The starting design is a nanobody modelled against a MoaD family protein from a Candidatus Bathyarchaeota archaeon. It lies across a helical face of the target, with its CDR2 and CDR3 loops reaching the target loops on either side. Every structure and binding outcome described here is inferred by computation, and none has been measured.

Target sequence: MIRIDVNYFSNVRALTGESGSTLELPERSSVRDLLIIVAARYGDELREYLFTDEGGLHSHVVVILNGRGVGVLEGLDTALDDGDRVAILPSIGGG

Starting nanobody sequence: EVQLVESGGGVVQPGGSLRLSCVASRIRFRNIAMAWYRQTPGNQRDWLATIFNNGFTAYADSVKGRFTVSRDNAKNTVYLQMNSLRPEDTALYYCRDALTSYWGQGTLVTVSS

In silico complex, binder last:
Amino acid sequence: MIRIDVNYFSNVRALTGESGSTLELPERSSVRDLLIIVAARYGDELREYLFTDEGGLHSHVVVILNGRGVGVLEGLDTALDDGDRVAILPSIGGG
Amino acid sequence: EVQLVESGGGVVQPGGSLRLSCVASRIRFRNIAMAWYRQTPGNQRDWLATIFNNGFTAYADSVKGRFTVSRDNAKNTVYLQMNSLRPEDTALYYCRDALTSYWGQGTLVTVSS
């Protein structure tokens, strides 16, 4: 098992009701696996905020792994390691 | 399009057991996480359990220790074994791909004496 510290900001924090949580996942789990657990724990309203009806990540969602946006890594398939820090927040850009 | 068929619901006395089945079609079952939910009238659907493609499972606190989720990838089927049933477990039960928003018809579980 690996331990991941997750922080929630802005609209994401409002939907979770928490500033952060610690999750345990199997080794070689991905950012996608992490988001599946988060969406399940905090309710379908959060799932709808994070994911499209088809299961893709909404473009207004930013996921940061250890200070780096997953978009410059392997996206949702980016592998997690023990002690990783993940932030989930909305894009700040105006629409 | 995703098709989800839940079955195995029925009437059972408190303390009893039921096993629900969910057959999923037209999806890459081996590569997805599947989840179980339940809904009572006038309320949102509550998450119960998720089973990942590698077999890892996660449970809501309200059912942990009483419910067990499992999958049979050869049959594209997810199961929910429900033990020590209580009247408050009475609900319409649904399965779903953990990430999409498509729902089946559900299967009704009634726990009453």

Residues are numbered sequentially along each chain, without an antibody numbering scheme. On the target's helical face, Ile36 meets the binder's Ala33 (CDR1), Ala40 meets framework Trp47, and Asp33, Ile36 and Ile37 lie under Phe52 (CDR2). The binder's Phe56 rests on target Met1 and Pro26. In CDR3, Arg96 forms a salt bridge with target Asp44, although it also lies near the like charge of Arg47. Binder Leu99 nestles among target Arg32, Ile36, Phe51 and Gly55 and makes a backbone hydrogen bond to Arg47, while the next binder residues, Thr100, Ser101 and Tyr102, engage target Asp53 and Glu54. This design is the first lead, and every mutant is built on the current lead and compared with it.

The first mutant, Tyr102Arg, leaves predicted affinity essentially unchanged. The tyrosine hydrogen-bonds to target Glu54, whereas the arginine finds no stable partner despite its complementary charge. The bond therefore seems to contribute little, and the starting design remains the lead.

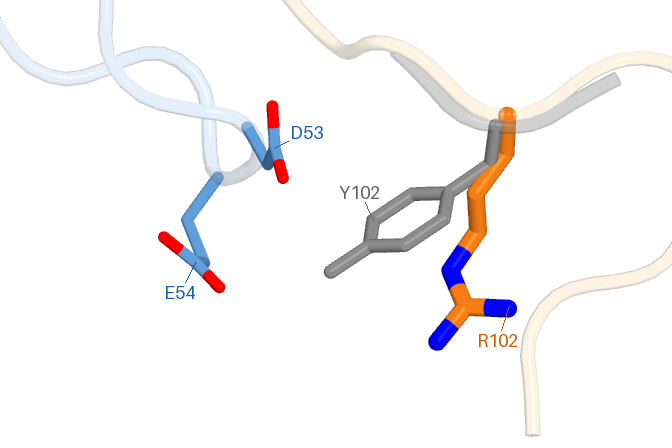
Tyr102Arg beside target Asp53 and Glu54, with the old side chain in gray, the new one in orange and target residues in blue. Each close-up shows one of several predicted models, with close polar atoms joined by dashes; the text counts only contacts that most of the models share.

Ala98Glu/Thr100Lys is predicted to destabilize the complex severely. In the lead, these CDR3 residues make modest contacts, Ala98 grazing target Ile36 and Arg47 and Thr100 resting on Glu54. The mutant cannot be placed reliably on the target. Long, charged side chains may be hard to accommodate here, but their separate effects are unknown, and neither is kept.

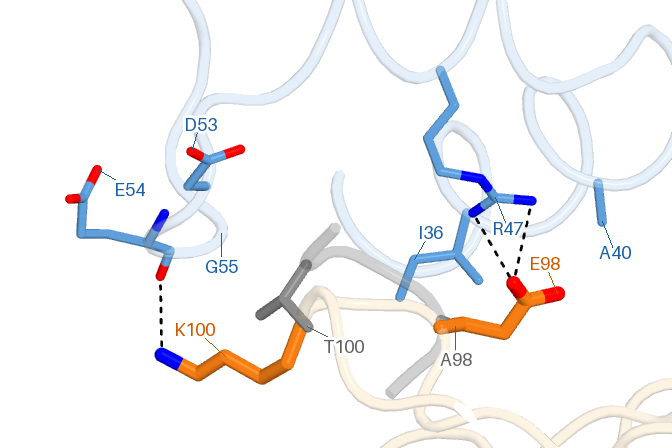
Ala98Glu/Thr100Lys with target Ile36, Ala40, Arg47, Asp53, Glu54 and Gly55.

With Asn54Ser/Thr100Ser, predicted affinity rises. In CDR2, position 54 gives up a faint contact with target Pro26. In CDR3, Ser100 lacks threonine's methyl group and exchanges packing on target Glu54 for light contact with Arg47, Asp53 and Gly55. These contacts do not explain the gain, which cannot be assigned to either substitution alone. Both serines enter the current lead.

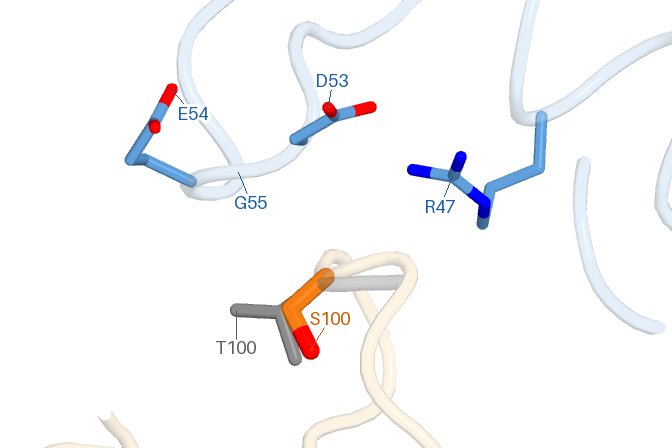
Thr100Ser with target Arg47, Asp53, Glu54 and Gly55.

Leu99Ser is inferior by the score. The serine keeps the backbone hydrogen bond to target Arg47 and still reaches Phe51, but it loses the leucine's packing against Arg32, Ile36 and Gly55. A new backbone hydrogen bond from binder Ser100 to Arg47 does not compensate. A small polar side chain probably leaves this largely nonpolar site underfilled, and leucine stays.

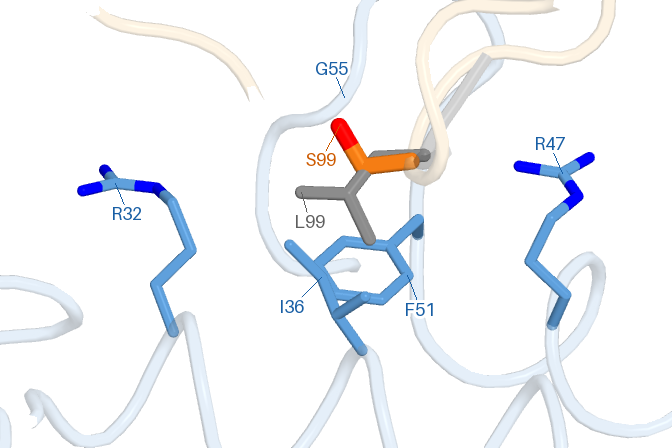
Leu99Ser among target Arg32, Ile36, Arg47, Phe51 and Gly55.

The score does not distinguish Phe56Tyr from the current lead. Both rings lie against target Met1 and Pro26, and the added hydroxyl gains no hydrogen bond to the target. The substitution appears tolerated but is not adopted.

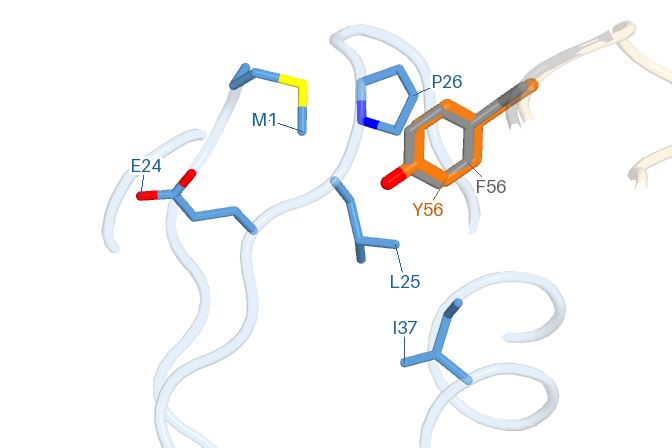
Phe56Tyr with target Met1, Glu24, Leu25, Pro26 and Ile37.

For Phe56Ile/Ser101Arg, predicted affinity falls sharply. Ile56 retains target Pro26 but loses Met1. Ser101 had held target Asp53 through hydrogen bonds, including one between the backbones, whereas Arg101 only brushes Arg47 and Glu48. Elsewhere, binder Trp47 and Ala58 gain target Ile37, and Leu99 trades Ile36 for Arg47. A long cation beside the target's Arg47 may be unfavorable, although the pair does not isolate that effect. The lead is unchanged.

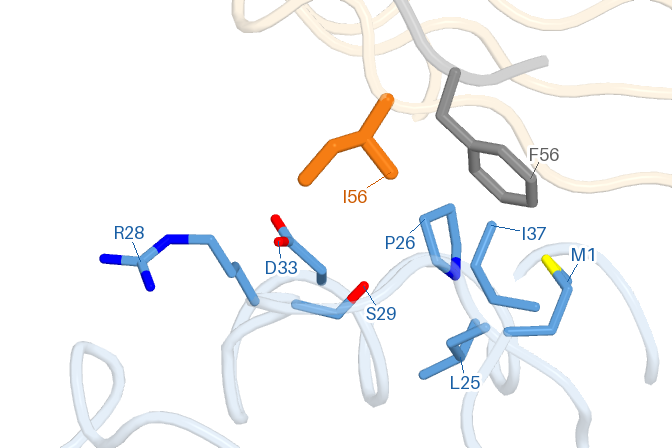
Phe56Ile with target Met1, Leu25, Pro26, Arg28, Ser29, Asp33 and Ile37.

Phe56Gly/Ser101Pro is predicted to stabilize the complex. Gly56 leaves target Met1 and barely reaches Pro26, while Pro101, which has no backbone NH or hydroxyl to donate, gives up the bonds to Asp53 and sits lightly by Asp44 and Arg47. The nanobody shifts on the target: its Trp47 and Thr50 now pack against Ile37 and its Phe52 extends to Pro26, while Leu99 leaves Ile36 and Gly55. Removing a ring and stiffening CDR3 may together allow a better seat on the helical face. Since this mutant also loses the Asp53 bonds, their loss alone is unlikely to explain the previous result. Both substitutions are carried forward.

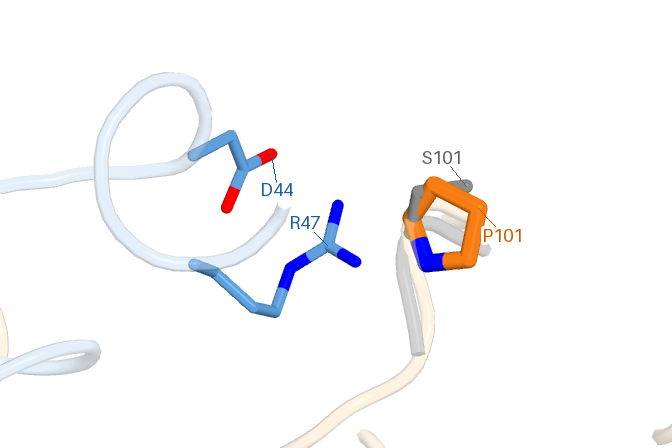
Ser101Pro near target Asp44 and Arg47, with the old binder superimposed on the new pose.

Gly56Met/Arg96Pro is far inferior by the score and yields no dependable pose. It puts a long side chain where glycine only skims target Pro26, and it removes the arginine that pairs with target Asp44. Loss of that salt bridge, or proline's constraint at the base of CDR3, is a plausible cause, but the methionine may contribute. Neither is retained.

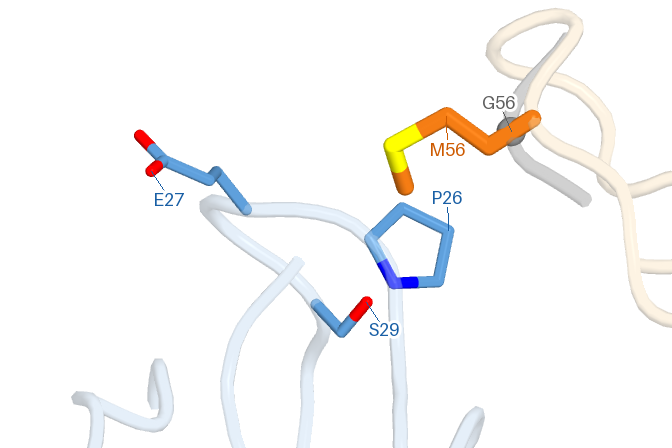
Gly56Met with target Pro26, Glu27 and Ser29.

Gly56Pro on its own is predicted to destabilize the complex strongly. The proline packs on target Pro26 more fully than glycine does, but binder Phe52 loses its contact with that residue. The rigid ring may distort CDR2 or displace the more useful aromatic contact, so the lead keeps glycine.

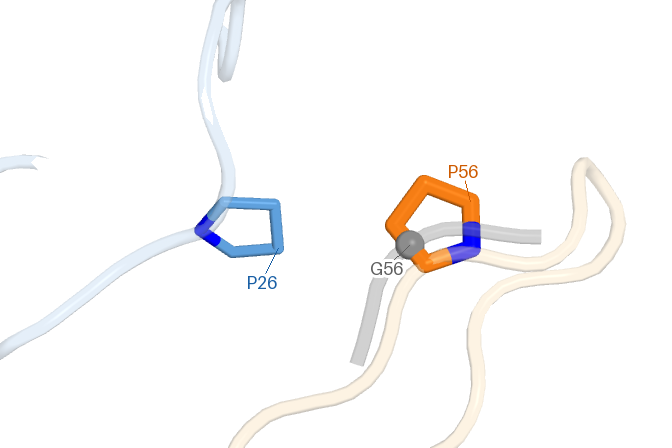
Gly56Pro beside target Pro26.

Predicted affinity also falls steeply with Ser100Val/Pro101Trp. Valine, like the serine before it, makes only glancing contact with target Arg47. Tryptophan replaces proline's light touch on Asp44 and Arg47 with packing on Arg47 and Glu48, and binder Leu99 no longer packs on Arg47. As with arginine, a large residue at 101 accompanies a large loss, though again alongside another substitution. The pair is discarded.

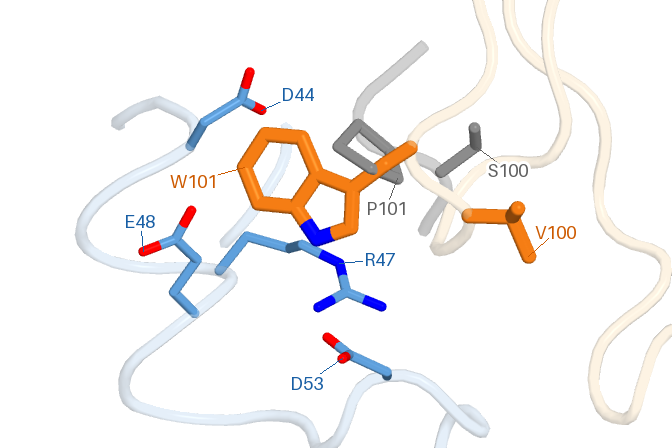
Ser100Val/Pro101Trp with target Asp44, Arg47, Glu48 and Asp53.

Thr50Met/Leu99Ser scores far below the current lead. In CDR2, methionine adds target Ile36 to the threonine's contact with Ile37, but binder Phe52 loses Ile36 and Ala58 loses Ile37. Ser99 retains target Phe51 while forfeiting both the packing and the backbone hydrogen bond to Arg47, and binder Pro101 settles against Arg47 and Asp53. Leu99Ser was unfavorable alone in an earlier lead and probably accounts for part of the loss, while methionine may crowd its neighbors. Thr50 and Leu99 remain.

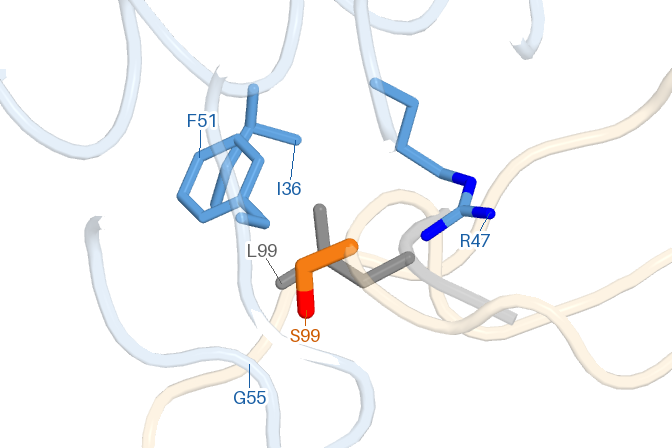
Leu99Ser with target Ile36, Arg47, Phe51 and Gly55.

Phe52Lys/Pro101Gly is predicted to destabilize the complex greatly, and no credible pose emerges. In the lead, Phe52 spans target Pro26, Asp33, Ile36 and Ile37, a mostly hydrophobic surface that should suit a ring better than a charged amine. Glycine at 101 also loosens CDR3 where proline lay near target Asp44 and Arg47. Either change could be responsible, and both are dropped.

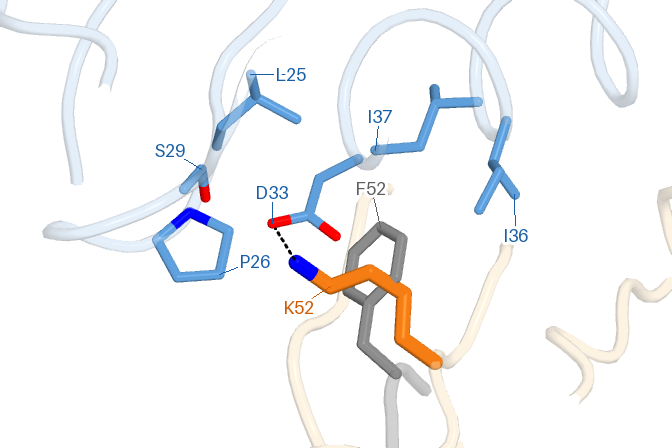
Phe52Lys with target Leu25, Pro26, Ser29, Asp33, Ile36 and Ile37.

With Leu99Ile, predicted affinity falls. Isoleucine preserves the backbone hydrogen bond to target Arg47 and the contact with Phe51, but it packs on Gly55 in place of Arg47. Because the two residues are isomers, the result suggests that shape matters here as well as hydrophobicity, with branching close to the backbone fitting less well. Leucine is retained.

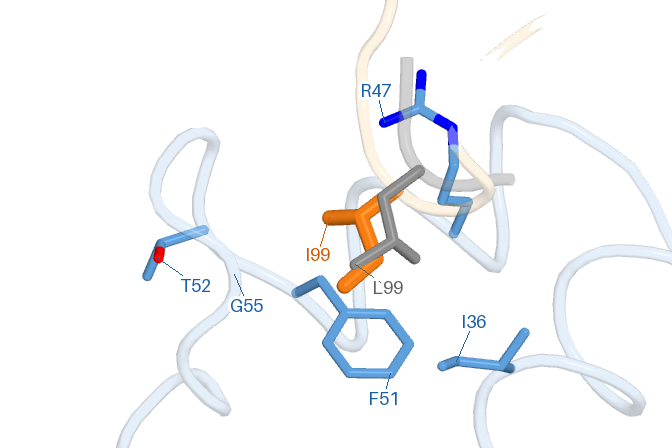
Leu99Ile with target Ile36, Arg47, Phe51, Thr52 and Gly55.

Asn31Ser, in CDR1, is superior by the score. Neither side chain contacts the target consistently, but the adjacent binder residue, Ile32, now packs against target Arg32 and Ile36. The benefit thus appears indirect, perhaps because serine lets the loop settle closer to the helical face. This mutant becomes the current lead.

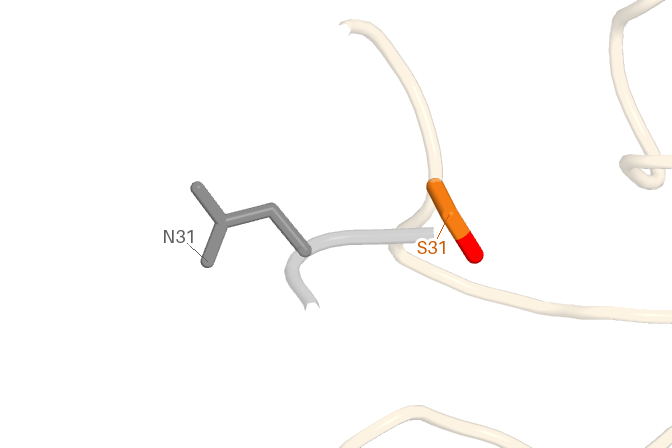
Asn31Ser, with the old binder superimposed on the new pose and no target residue near enough to be drawn.

Ala33Gly is predicted to destabilize the complex. The alanine's methyl group rests on target Ile36, and glycine leaves nothing in its place. Binder Trp47 gains a contact with target Arg41, yet this does not offset the change. Even a small nonpolar contact seems valuable here, although added backbone flexibility could also matter. The lead keeps alanine.

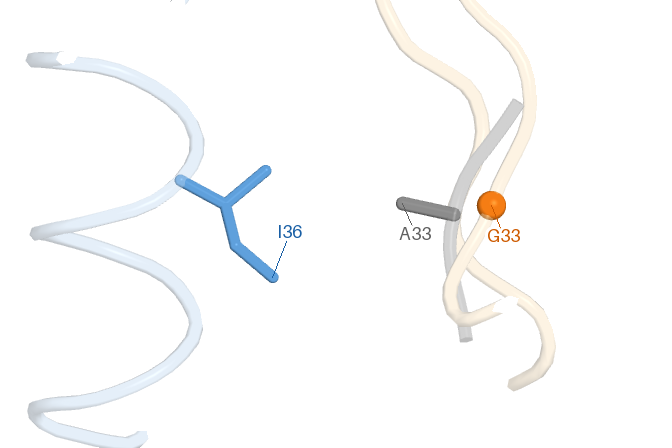
Ala33Gly beside target Ile36.

Phe52Gln/Arg96Leu brings a large fall in predicted affinity, and the model finds no reliable placement for it. A polar amide replaces the ring that covers target Pro26, Asp33, Ile36 and Ile37, and leucine cannot form the salt bridge to Asp44. The result agrees with the earlier mutants at these positions but does not apportion the loss. Neither substitution goes forward.

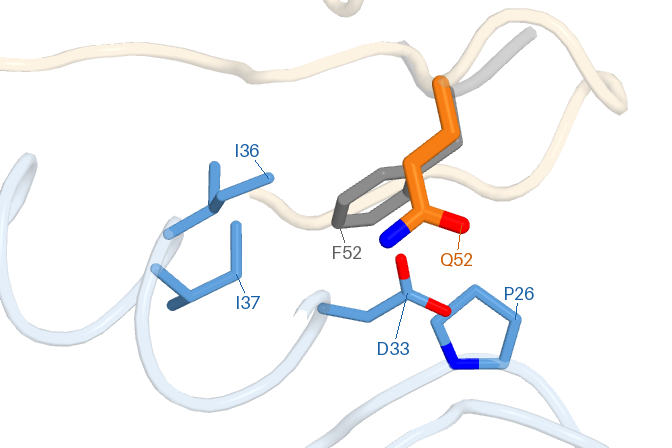
Phe52Gln with target Pro26, Asp33, Ile36 and Ile37, the mutant being superimposed on the earlier design's pose.

By the score, Ser31Thr/Ala33Gly is inferior to the current lead. Threonine, like serine, stays clear of the target, while glycine again loses target Ile36 and binder Trp47 again picks up Arg41. The resemblance to Ala33Gly alone suggests that glycine is the main cause and that threonine offers no rescue. The lead stands.

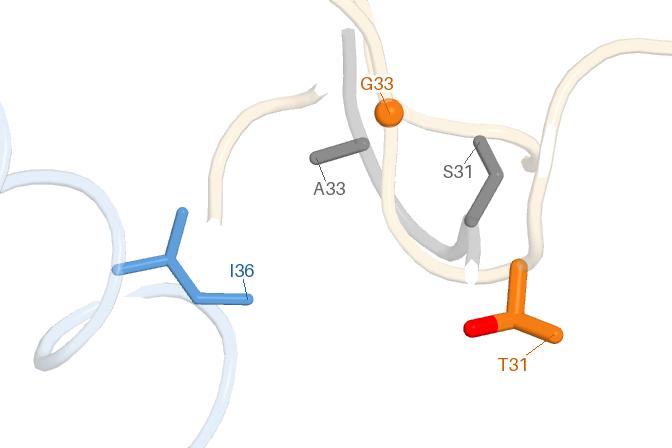
Ser31Thr/Ala33Gly with target Ile36.

Arg28Ile/Phe29Ser makes no appreciable difference to predicted affinity. These CDR1 positions have no persistent target contact before or after, which probably explains why such different side chains are tolerated. Binder Trp47 gains target Arg41, without evident benefit, and the pair is not adopted.

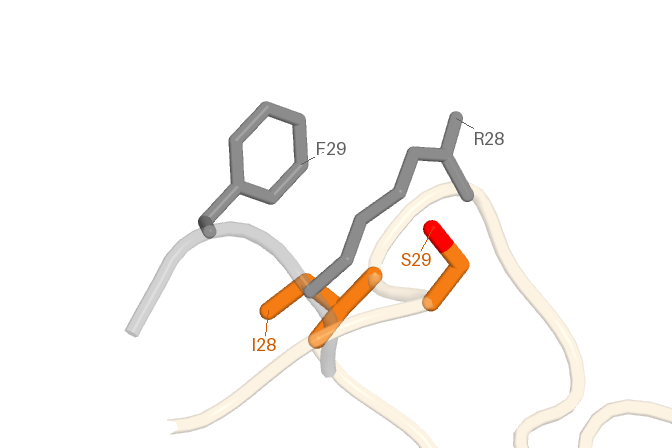
Arg28Ile/Phe29Ser, with no target residue near enough to be drawn.

The best design overall is therefore Asn31Ser/Asn54Ser/Phe56Gly/Thr100Ser/Ser101Pro. It is far superior to the starting design by the score, and its interface is predicted with confidence.

Final nanobody sequence: EVQLVESGGGVVQPGGSLRLSCVASRIRFRSIAMAWYRQTPGNQRDWLATIFNSGGTAYADSVKGRFTVSRDNAKNTVYLQMNSLRPEDTALYYCRDALSPYWGQGTLVTVSS

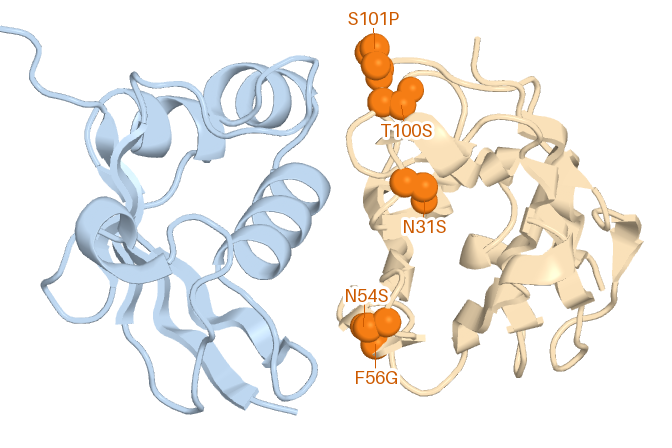
The whole final complex, with the target in pale blue, the binder in pale orange and the side chains that differ from the start as orange spheres.

Taken together, the predictions favor a binder that covers the target's hydrophobic patch at Ile36 and Ile37. In the final model this is done by the aromatic Phe52, which also reaches target Pro26, with support from binder Ile32, Ala33, Trp47, Thr50 and Ala58. Leucine at 99 fits against target Arg47 and Phe51 better than either alternative tried, and Arg96 supplies a positive charge for target Asp44. The case for Phe52 and Arg96 rests on their contacts and on paired substitutions, since neither was changed alone. At the margins, binder Lys64 forms a salt bridge with target Glu24 and binder Arg30 hydrogen-bonds to the backbone of Asp53, though neither was tested.

Around this core, the predictions favor compact residues in the binder: serine at 31, serines at 54 and 100 together, and Gly56 paired with Pro101. These make little direct contact and seem to help by letting the core seat well. The clearest things to avoid are glycine at 33, proline at 56, and serine or isoleucine at 99. Paired substitutions also argue against polar residues at 52, loss of Arg96, long charged residues at 98 and 100, and bulky residues at 101. Above all, a new contact is not predicted to help when it comes at the expense of the packing around Phe52 or Leu99.